User: The target is a phycobilisome protein from Cyanobacteriota.

Target sequence: MQAELNQLLVKAENRYLQTEELLGFKSYSETLAQRLKIYEFLRDREVVIFQPVADQISVIFPQEKQERLEQVLQQWILILRHSAMAMLLNDSEYLQRRVIDWLSGIVQAHNTQAIDTQVYQLLNTRLNELLSAKAMVFIQPFLEQVKSYLLKP

Starting minibinder: MKKSFKDKVLEKIREYRRKNNPWLSEEEIKELLELIVDLDDWADDKVNDHVSVTELLEFIDKIHEFLSRIADKNR

Here is the predicted structure of the unmutated complex.
């Protein structure tokens, strides 16, 4: 169960609802609607988001094999998709299980940290260009989670 | 004719939207939106009434089950 939803249910107890409790669930539905709107925006803009990132990393790393850059970008496409889902769910453990636990080993084994760091920075810049500051507040914690666990020195 | 690196990445994005795509489909987004609207409309309608927790749970259980299902998708 979602942590936010679970907190609301624990407070409600098996009785009649107080008006404050009902307004709490209405606030939850409004926030979930906002998360869904941001989620849909990210889904529909995936090419627009990643086009400049792909262009720029090929310039930054001109000596890297094209296949290696493709693989890193493909992984970051998956990272954004799961970060958006974690944001929709408001669930950092989802992101830990689906991305961080298995991808950390791949980054270390393939020694891609320099490329990954640049992709993260370019992606973060691009998302700030496309999203309002208010919308960015919803996704940024999950992107920071990826940064802190995946891109350690 | 070889595809550029950028064209290959864009092809992968399109492929992932069709197969093994963690993005919710249009139908799934619509389903979640309908569940959200149902709760919101119900809460608006009941703000001045005596409402049991049991009624609330009917809406919350649907949202919880949907979110749990999409969280476990592909596991």

Expert: All structures and outcomes here are computed predictions, with no experimental confirmation.

User: The first candidate is p.Lys46Arg/p.Leu67Val. Binder Lys46, in helix 2, grazes target Leu22, and Leu67, in helix 3, rests on target Leu89. Is the prediction better, worse or a tie?

Expert: Far worse, so the start remains the working design. Both new residues keep those contacts, but binder Ile70 and Ala71 lose target Leu89. The shorter valine may undermine that nonpolar cluster.

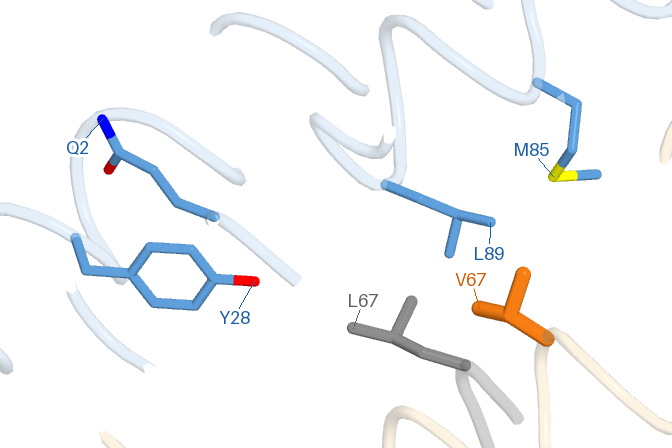
The p.Leu67Val site near target Met85 and Leu89, with the old side chain gray, the new one orange and target residues blue. The close-ups each come from a single predicted structure, whose polar contacts are dashed; some don't hold up in repeat predictions, and the text doesn't count them.

User: In which direction does p.Pro22Phe/p.Leu39Trp push predicted binding? Loop residue Pro22 touches target Arg81 and His82, and Leu39, in helix 2, touches target Ser29.

Expert: Sharply downward. Phe22 keeps the same partners and Trp39 adds target Phe25, but binder helix 1 loses its salt bridge to target Asp55 and hydrogen bond to Gln74. The bulky rings may shift the binder.

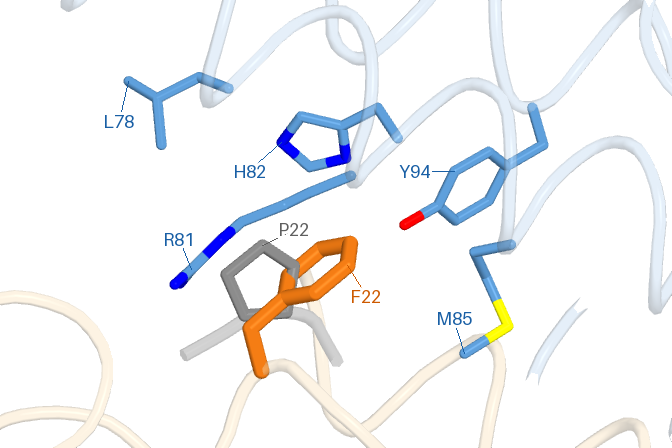
The p.Pro22Phe site beside target Arg81 and His82.

User: Is p.Ile13Tyr/p.Val51Asp predicted to bind worse than the working design? Ile13, in helix 1, contacts target Glu46, Val47 and Ile77. Loop residue Val51 lies against target Leu17, their backbones hydrogen-bonded.

Expert: Yes, far worse. The binder changes pose, with Tyr13 on target Trp102 and Ile106 and Asp51 just brushing target Tyr16. An oversized ring or a charge at a nonpolar contact could be responsible.

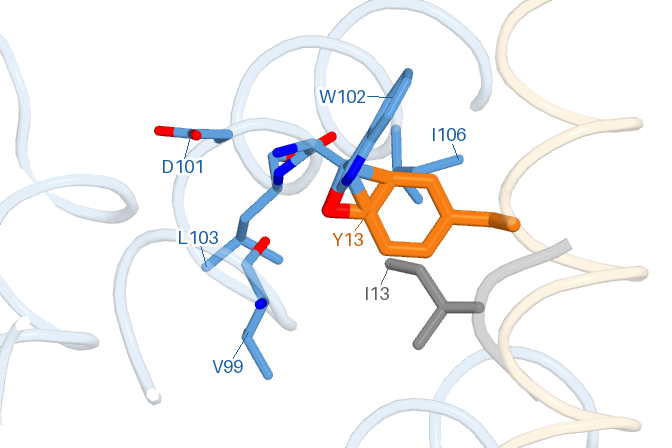
The p.Ile13Tyr site near target Trp102 and Ile106, with the old binder laid onto the new pose.

User: Is p.Ile13Met/p.Ala43Leu expected to keep, gain or lose binding? Ile13 has the same starting partners, and Ala43, in helix 2, touches target Leu22.

Expert: Likely to gain, and this becomes the working design. Met13 keeps isoleucine's partners and adds target Phe50, while Leu43 reaches target Phe25 and Lys26. Longer nonpolar side chains probably fill these sites better, though neither mutation is tested alone.

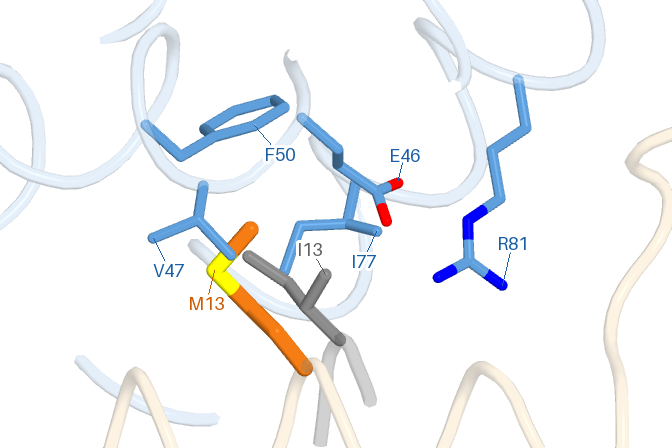
The p.Ile13Met site among target Glu46, Val47, Phe50 and Ile77.

User: Is p.Phe5Leu/p.Leu56Arg/p.Ile70Gln predicted to be better, worse or the same? Phe5, in helix 1, nestles among target Ala54, Ser58, Gln66, Leu69, Glu70 and Leu73. In helix 3, Leu56 contacts target Leu17 and Phe25, and Ile70 contacts target Met85 and Leu89.

Expert: Far worse. No reliable pose emerges, so the new contacts are unknown. Putting charged or polar groups on two nonpolar patches is a plausible cause.

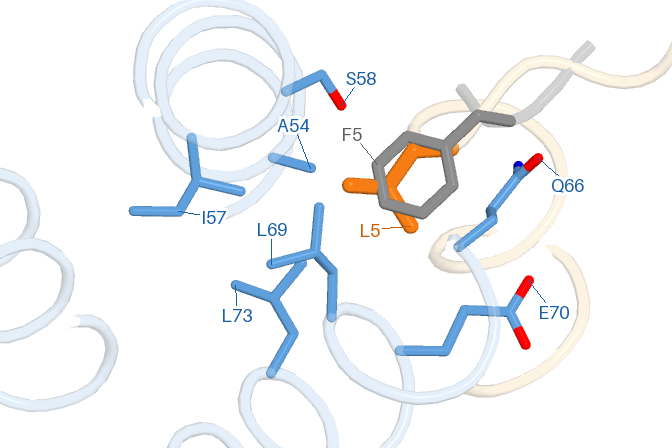
The p.Phe5Leu site with target Ala54, Leu69 and Leu73.

User: Is p.Val9Trp/p.Leu10Thr going to bind worse in the prediction? In helix 1, Val9 touches target Ala54 and Leu73, and Leu10 touches target Val47 and Gln51.

Expert: No, about equally, so neither is kept. Trp9 spreads onto target residues including Gln74 and Ile77, and Thr10 hydrogen-bonds to target Gln51. The ring's gains may offset the loss of leucine's packing.

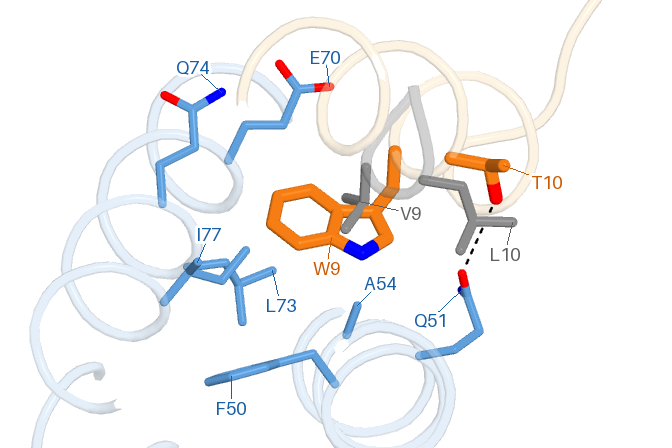
The p.Val9Trp/p.Leu10Thr sites near target Gln51, Leu73 and Ile77.

User: Tag the prediction for p.Asn20Met/p.Leu43Phe as better, worse or a tie. Loop residue Asn20 skims target Arg81, and Leu43 sits on target Phe25 and Lys26.

Expert: Worse. Met20 hardly reaches target Leu78. Phe43 adds target Leu22, but binder Asp40 stops packing against target Lys26. The ring may crowd this spot, though the contacts give no clear explanation.

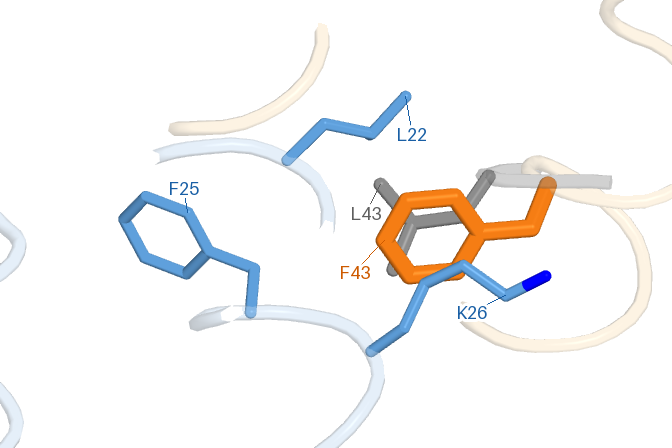
The p.Leu43Phe site beside target Leu22, Phe25 and Lys26.

User: Which way does p.Lys8His/p.Val53Tyr move modelled binding? Lys8, in helix 1, touches target Glu70. Val53, in helix 3, contacts target Ala12 and Glu13 and shares a backbone hydrogen bond with target Arg15.

Expert: Nowhere; it stays put. His8 hydrogen-bonds to target Glu70 and Tyr53 adds target Leu9, but binder Lys6 loses its salt bridge to target Asp55. These changes may cancel.

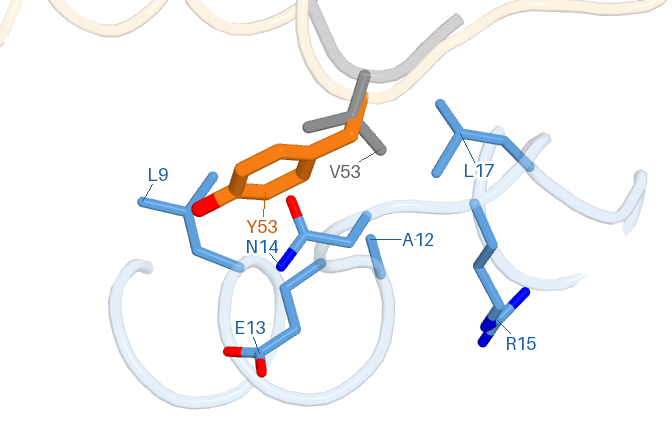
The p.Val53Tyr site near target Leu9, Ala12, Glu13 and Arg15.

User: Is p.Phe5Leu/p.Ile60Leu predicted to be worse than the working design? Phe5 occupies the patch around target Leu69, and Ile60, in helix 3, contacts target Leu5, Leu9 and Phe25.

Expert: No, they're comparable. Binder Leu5 gives up target Ala54 and Ser58 but holds the rest, and Leu60 keeps isoleucine's partners. Leucine seems adequate at both, which points to Arg56 or Gln70 as the cause of the earlier lost pose.

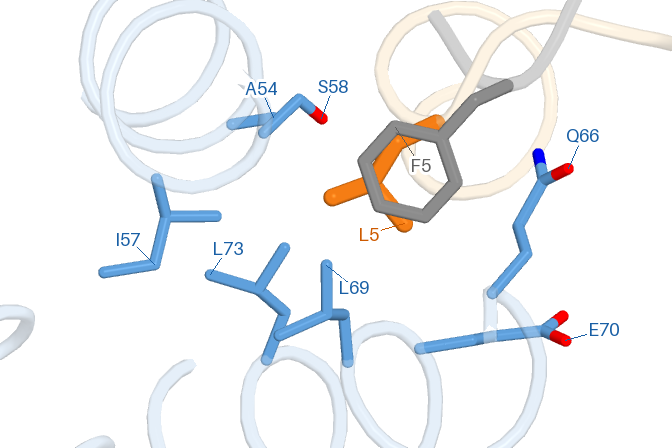
The p.Phe5Leu site among target Gln66, Leu69, Glu70 and Leu73.

User: Should I expect p.Leu56Ala/p.Ile60Leu to keep, gain or lose binding? Both old residues touch target Phe25, and Leu56 also meets target Leu17.

Expert: Likely to keep it. Ala56 still reaches both partners, and Leu60 now lies on target Phe25 and Tyr28. Position 56 apparently tolerates a small nonpolar residue.

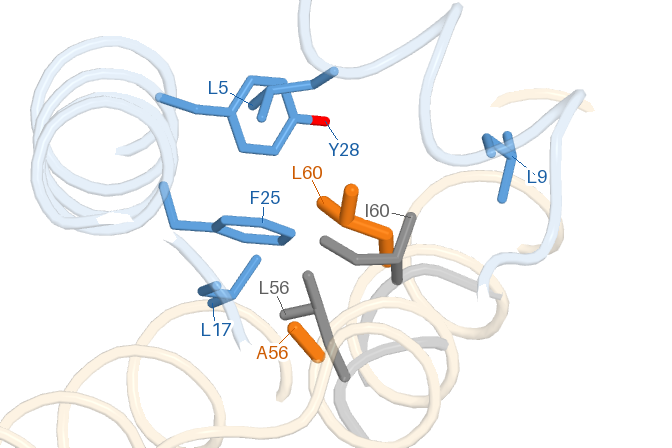
The p.Leu56Ala/p.Ile60Leu sites near target Leu17, Phe25 and Tyr28.

User: Does p.Phe5Leu/p.Glu26Arg come out better, worse or the same? Phe5 sits as before. Glu26, in helix 2, forms a salt bridge with target Arg43 but lies near target Glu40.

Expert: About the same in the prediction. Binder Leu5 again covers less of its patch. Arg26 pairs with target Asp44 but approaches target Arg43, so either charge probably meets both attraction and repulsion.

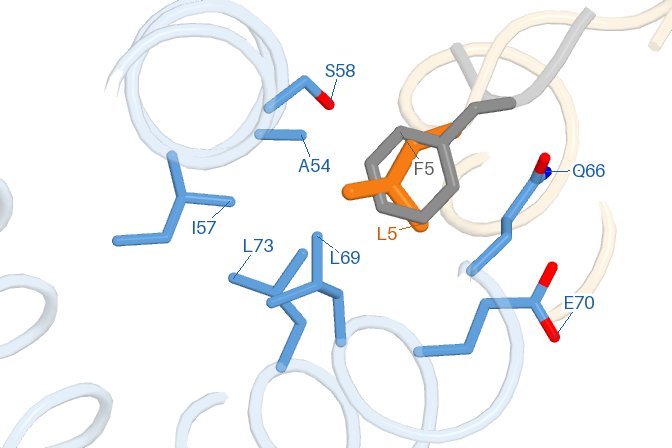
The p.Phe5Leu site with target Ala54, Ser58, Leu69 and Leu73.

User: Will p.Arg17Tyr/p.Asn21Glu/p.His50Phe bind worse in the model? Arg17, in helix 1, lies near the like-charged target Arg43. In the loops, Asn21 grazes target Arg81 and His50 touches target Tyr16.

Expert: No, about equally, leaving the working design unchanged. Tyr17 brushes target Arg81, Glu21 touches target Leu78 and bonds to Arg81 through its backbone, and Phe50 adds target Asn14. These contacts may be too peripheral to matter much.

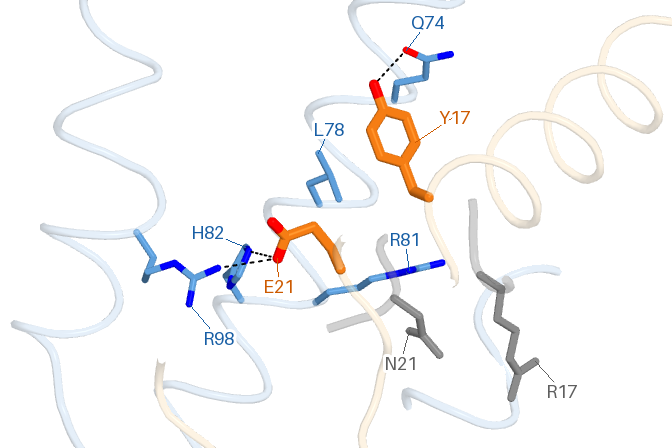
The p.Arg17Tyr/p.Asn21Glu sites near target Leu78 and Arg81, with the old binder laid onto the new pose.

User: Better, worse or tie for p.Trp23Thr/p.Ser52Pro? Both are in loops. Trp23 lies among target Tyr39, Leu42, Arg43, Arg81 and Ala84 and hydrogen-bonds to target Glu46. Ser52 touches target Tyr16.

Expert: Predicted better, making it the working design. Thr23 retains only target Arg43, Pro52 stays on target Tyr16, and binder Leu39 and Ile60 gain target Tyr28. Proline may stiffen its loop usefully, but the contacts do not readily explain a gain despite so much lost packing.

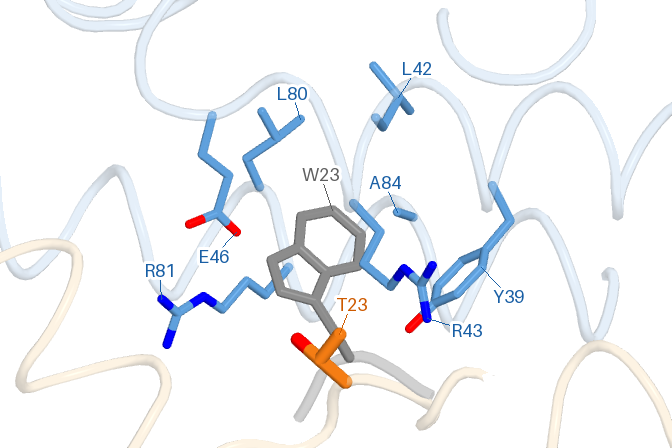
The p.Trp23Thr site among target Tyr39, Arg43, Glu46 and Arg81.

User: In which direction does p.Phe5Trp/p.Val51Ser/p.Leu67Val push predicted binding? Phe5 sits by target Leu69 and Leu73, Val51 on target Leu17, and Leu67 on target Leu89.

Expert: Downward. Trp5 finds no stable contact, and Ser51 keeps the backbone bond to target Leu17 but loses the packing. With Val67, binder Ile70 and Ala71 again lose target Leu89. Any of these losses could contribute.

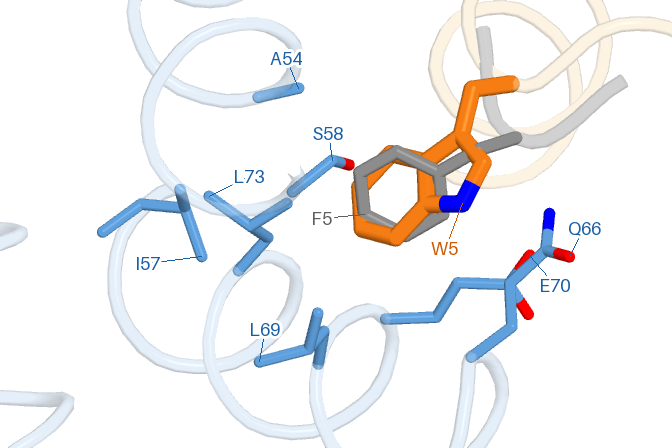
The p.Phe5Trp site with target Ala54, Leu69 and Leu73.

User: Is p.Ala71Gly/p.Asn74Ile modelled as worse than the working design? Ala71, in helix 3, touches target Leu89 and bonds through its backbone to target Arg98, which loop residue Asn74 skims.

Expert: Yes, worse. Gly71 keeps the bond but loses target Leu89, while Ile74 gains target Met85 and a backbone bond to Arg98. Glycine might loosen the helix end, or isoleucine might suit the loop poorly.

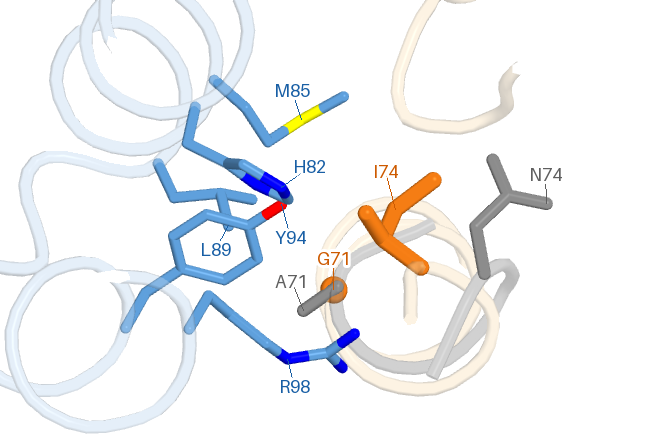
The p.Ala71Gly/p.Asn74Ile sites near target Met85, Leu89 and Arg98.

User: Is p.Tyr16Asp/p.Thr23Trp/p.Ala71Gly expected to keep, gain or lose binding? Tyr16, in helix 1, hydrogen-bonds to target Gln74, Thr23 touches target Arg43, and Ala71 meets target Leu89 and Arg98.

Expert: Likely to gain, so it becomes the working design. Asp16 forms a salt bridge with target Arg81, and Trp23 regains its pocket and its bond to target Glu46. Either could drive the gain. Gly71 again keeps only its backbone bond, so it seems tolerable in this company.

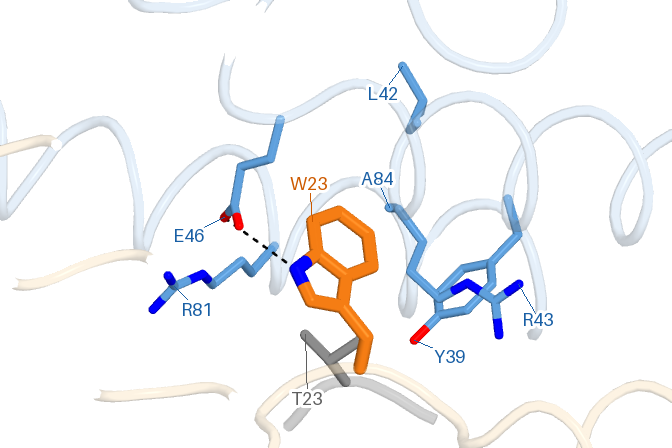
The p.Thr23Trp site among target Tyr39, Leu42, Glu46 and Arg81.

User: Which design is best overall?

Expert: This last one, predicted to bind far better than the start. It carries p.Ile13Met/p.Tyr16Asp/p.Ala43Leu/p.Ser52Pro/p.Ala71Gly, with the original Trp23 restored.

Final sequence: MKKSFKDKVLEKMREDRRKNNPWLSEEEIKELLELIVDLDDWLDDKVNDHVPVTELLEFIDKIHEFLSRIGDKNR

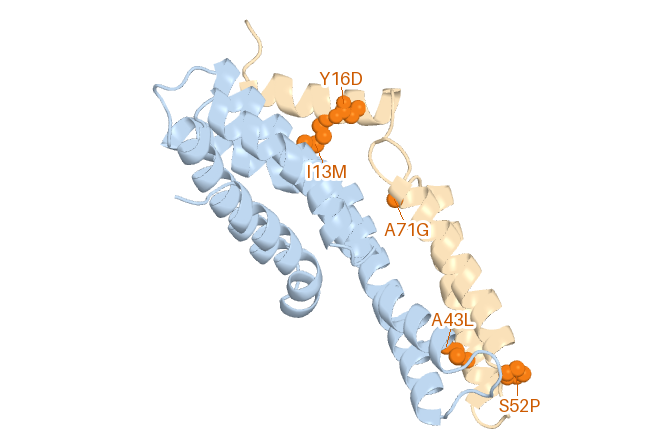
The final complex, with the target pale blue, the binder pale orange and side chains that differ from the start as orange spheres.

User: What does this target want from a binder?

Expert: The predictions favor well-fitted nonpolar side chains along all three binder helices: phenylalanine or leucine at 5 against target Leu69 and Leu73, methionine at 13 reaching target Phe50, and leucine at 43 with aliphatic residues at 56 and 60 around target Phe25. Binder Leu67 and Ile70 cover target Leu89.

In the loops, they favor Val51 against target Leu17 and Pro52 on target Tyr16. Binder Trp23 fills a broad pocket, although one improved candidate lacks it. Salt bridges join binder Lys6 to target Asp55, Asp16 to target Arg81, and Asp40 and Asp44 to target Lys26.

They disfavor candidates with polar or charged residues at 51, 56 or 70, valine at 67, or bulkier rings at 5, 13, 22, 39 or 43. These mutations all come in combinations, so each individual preference is an inference.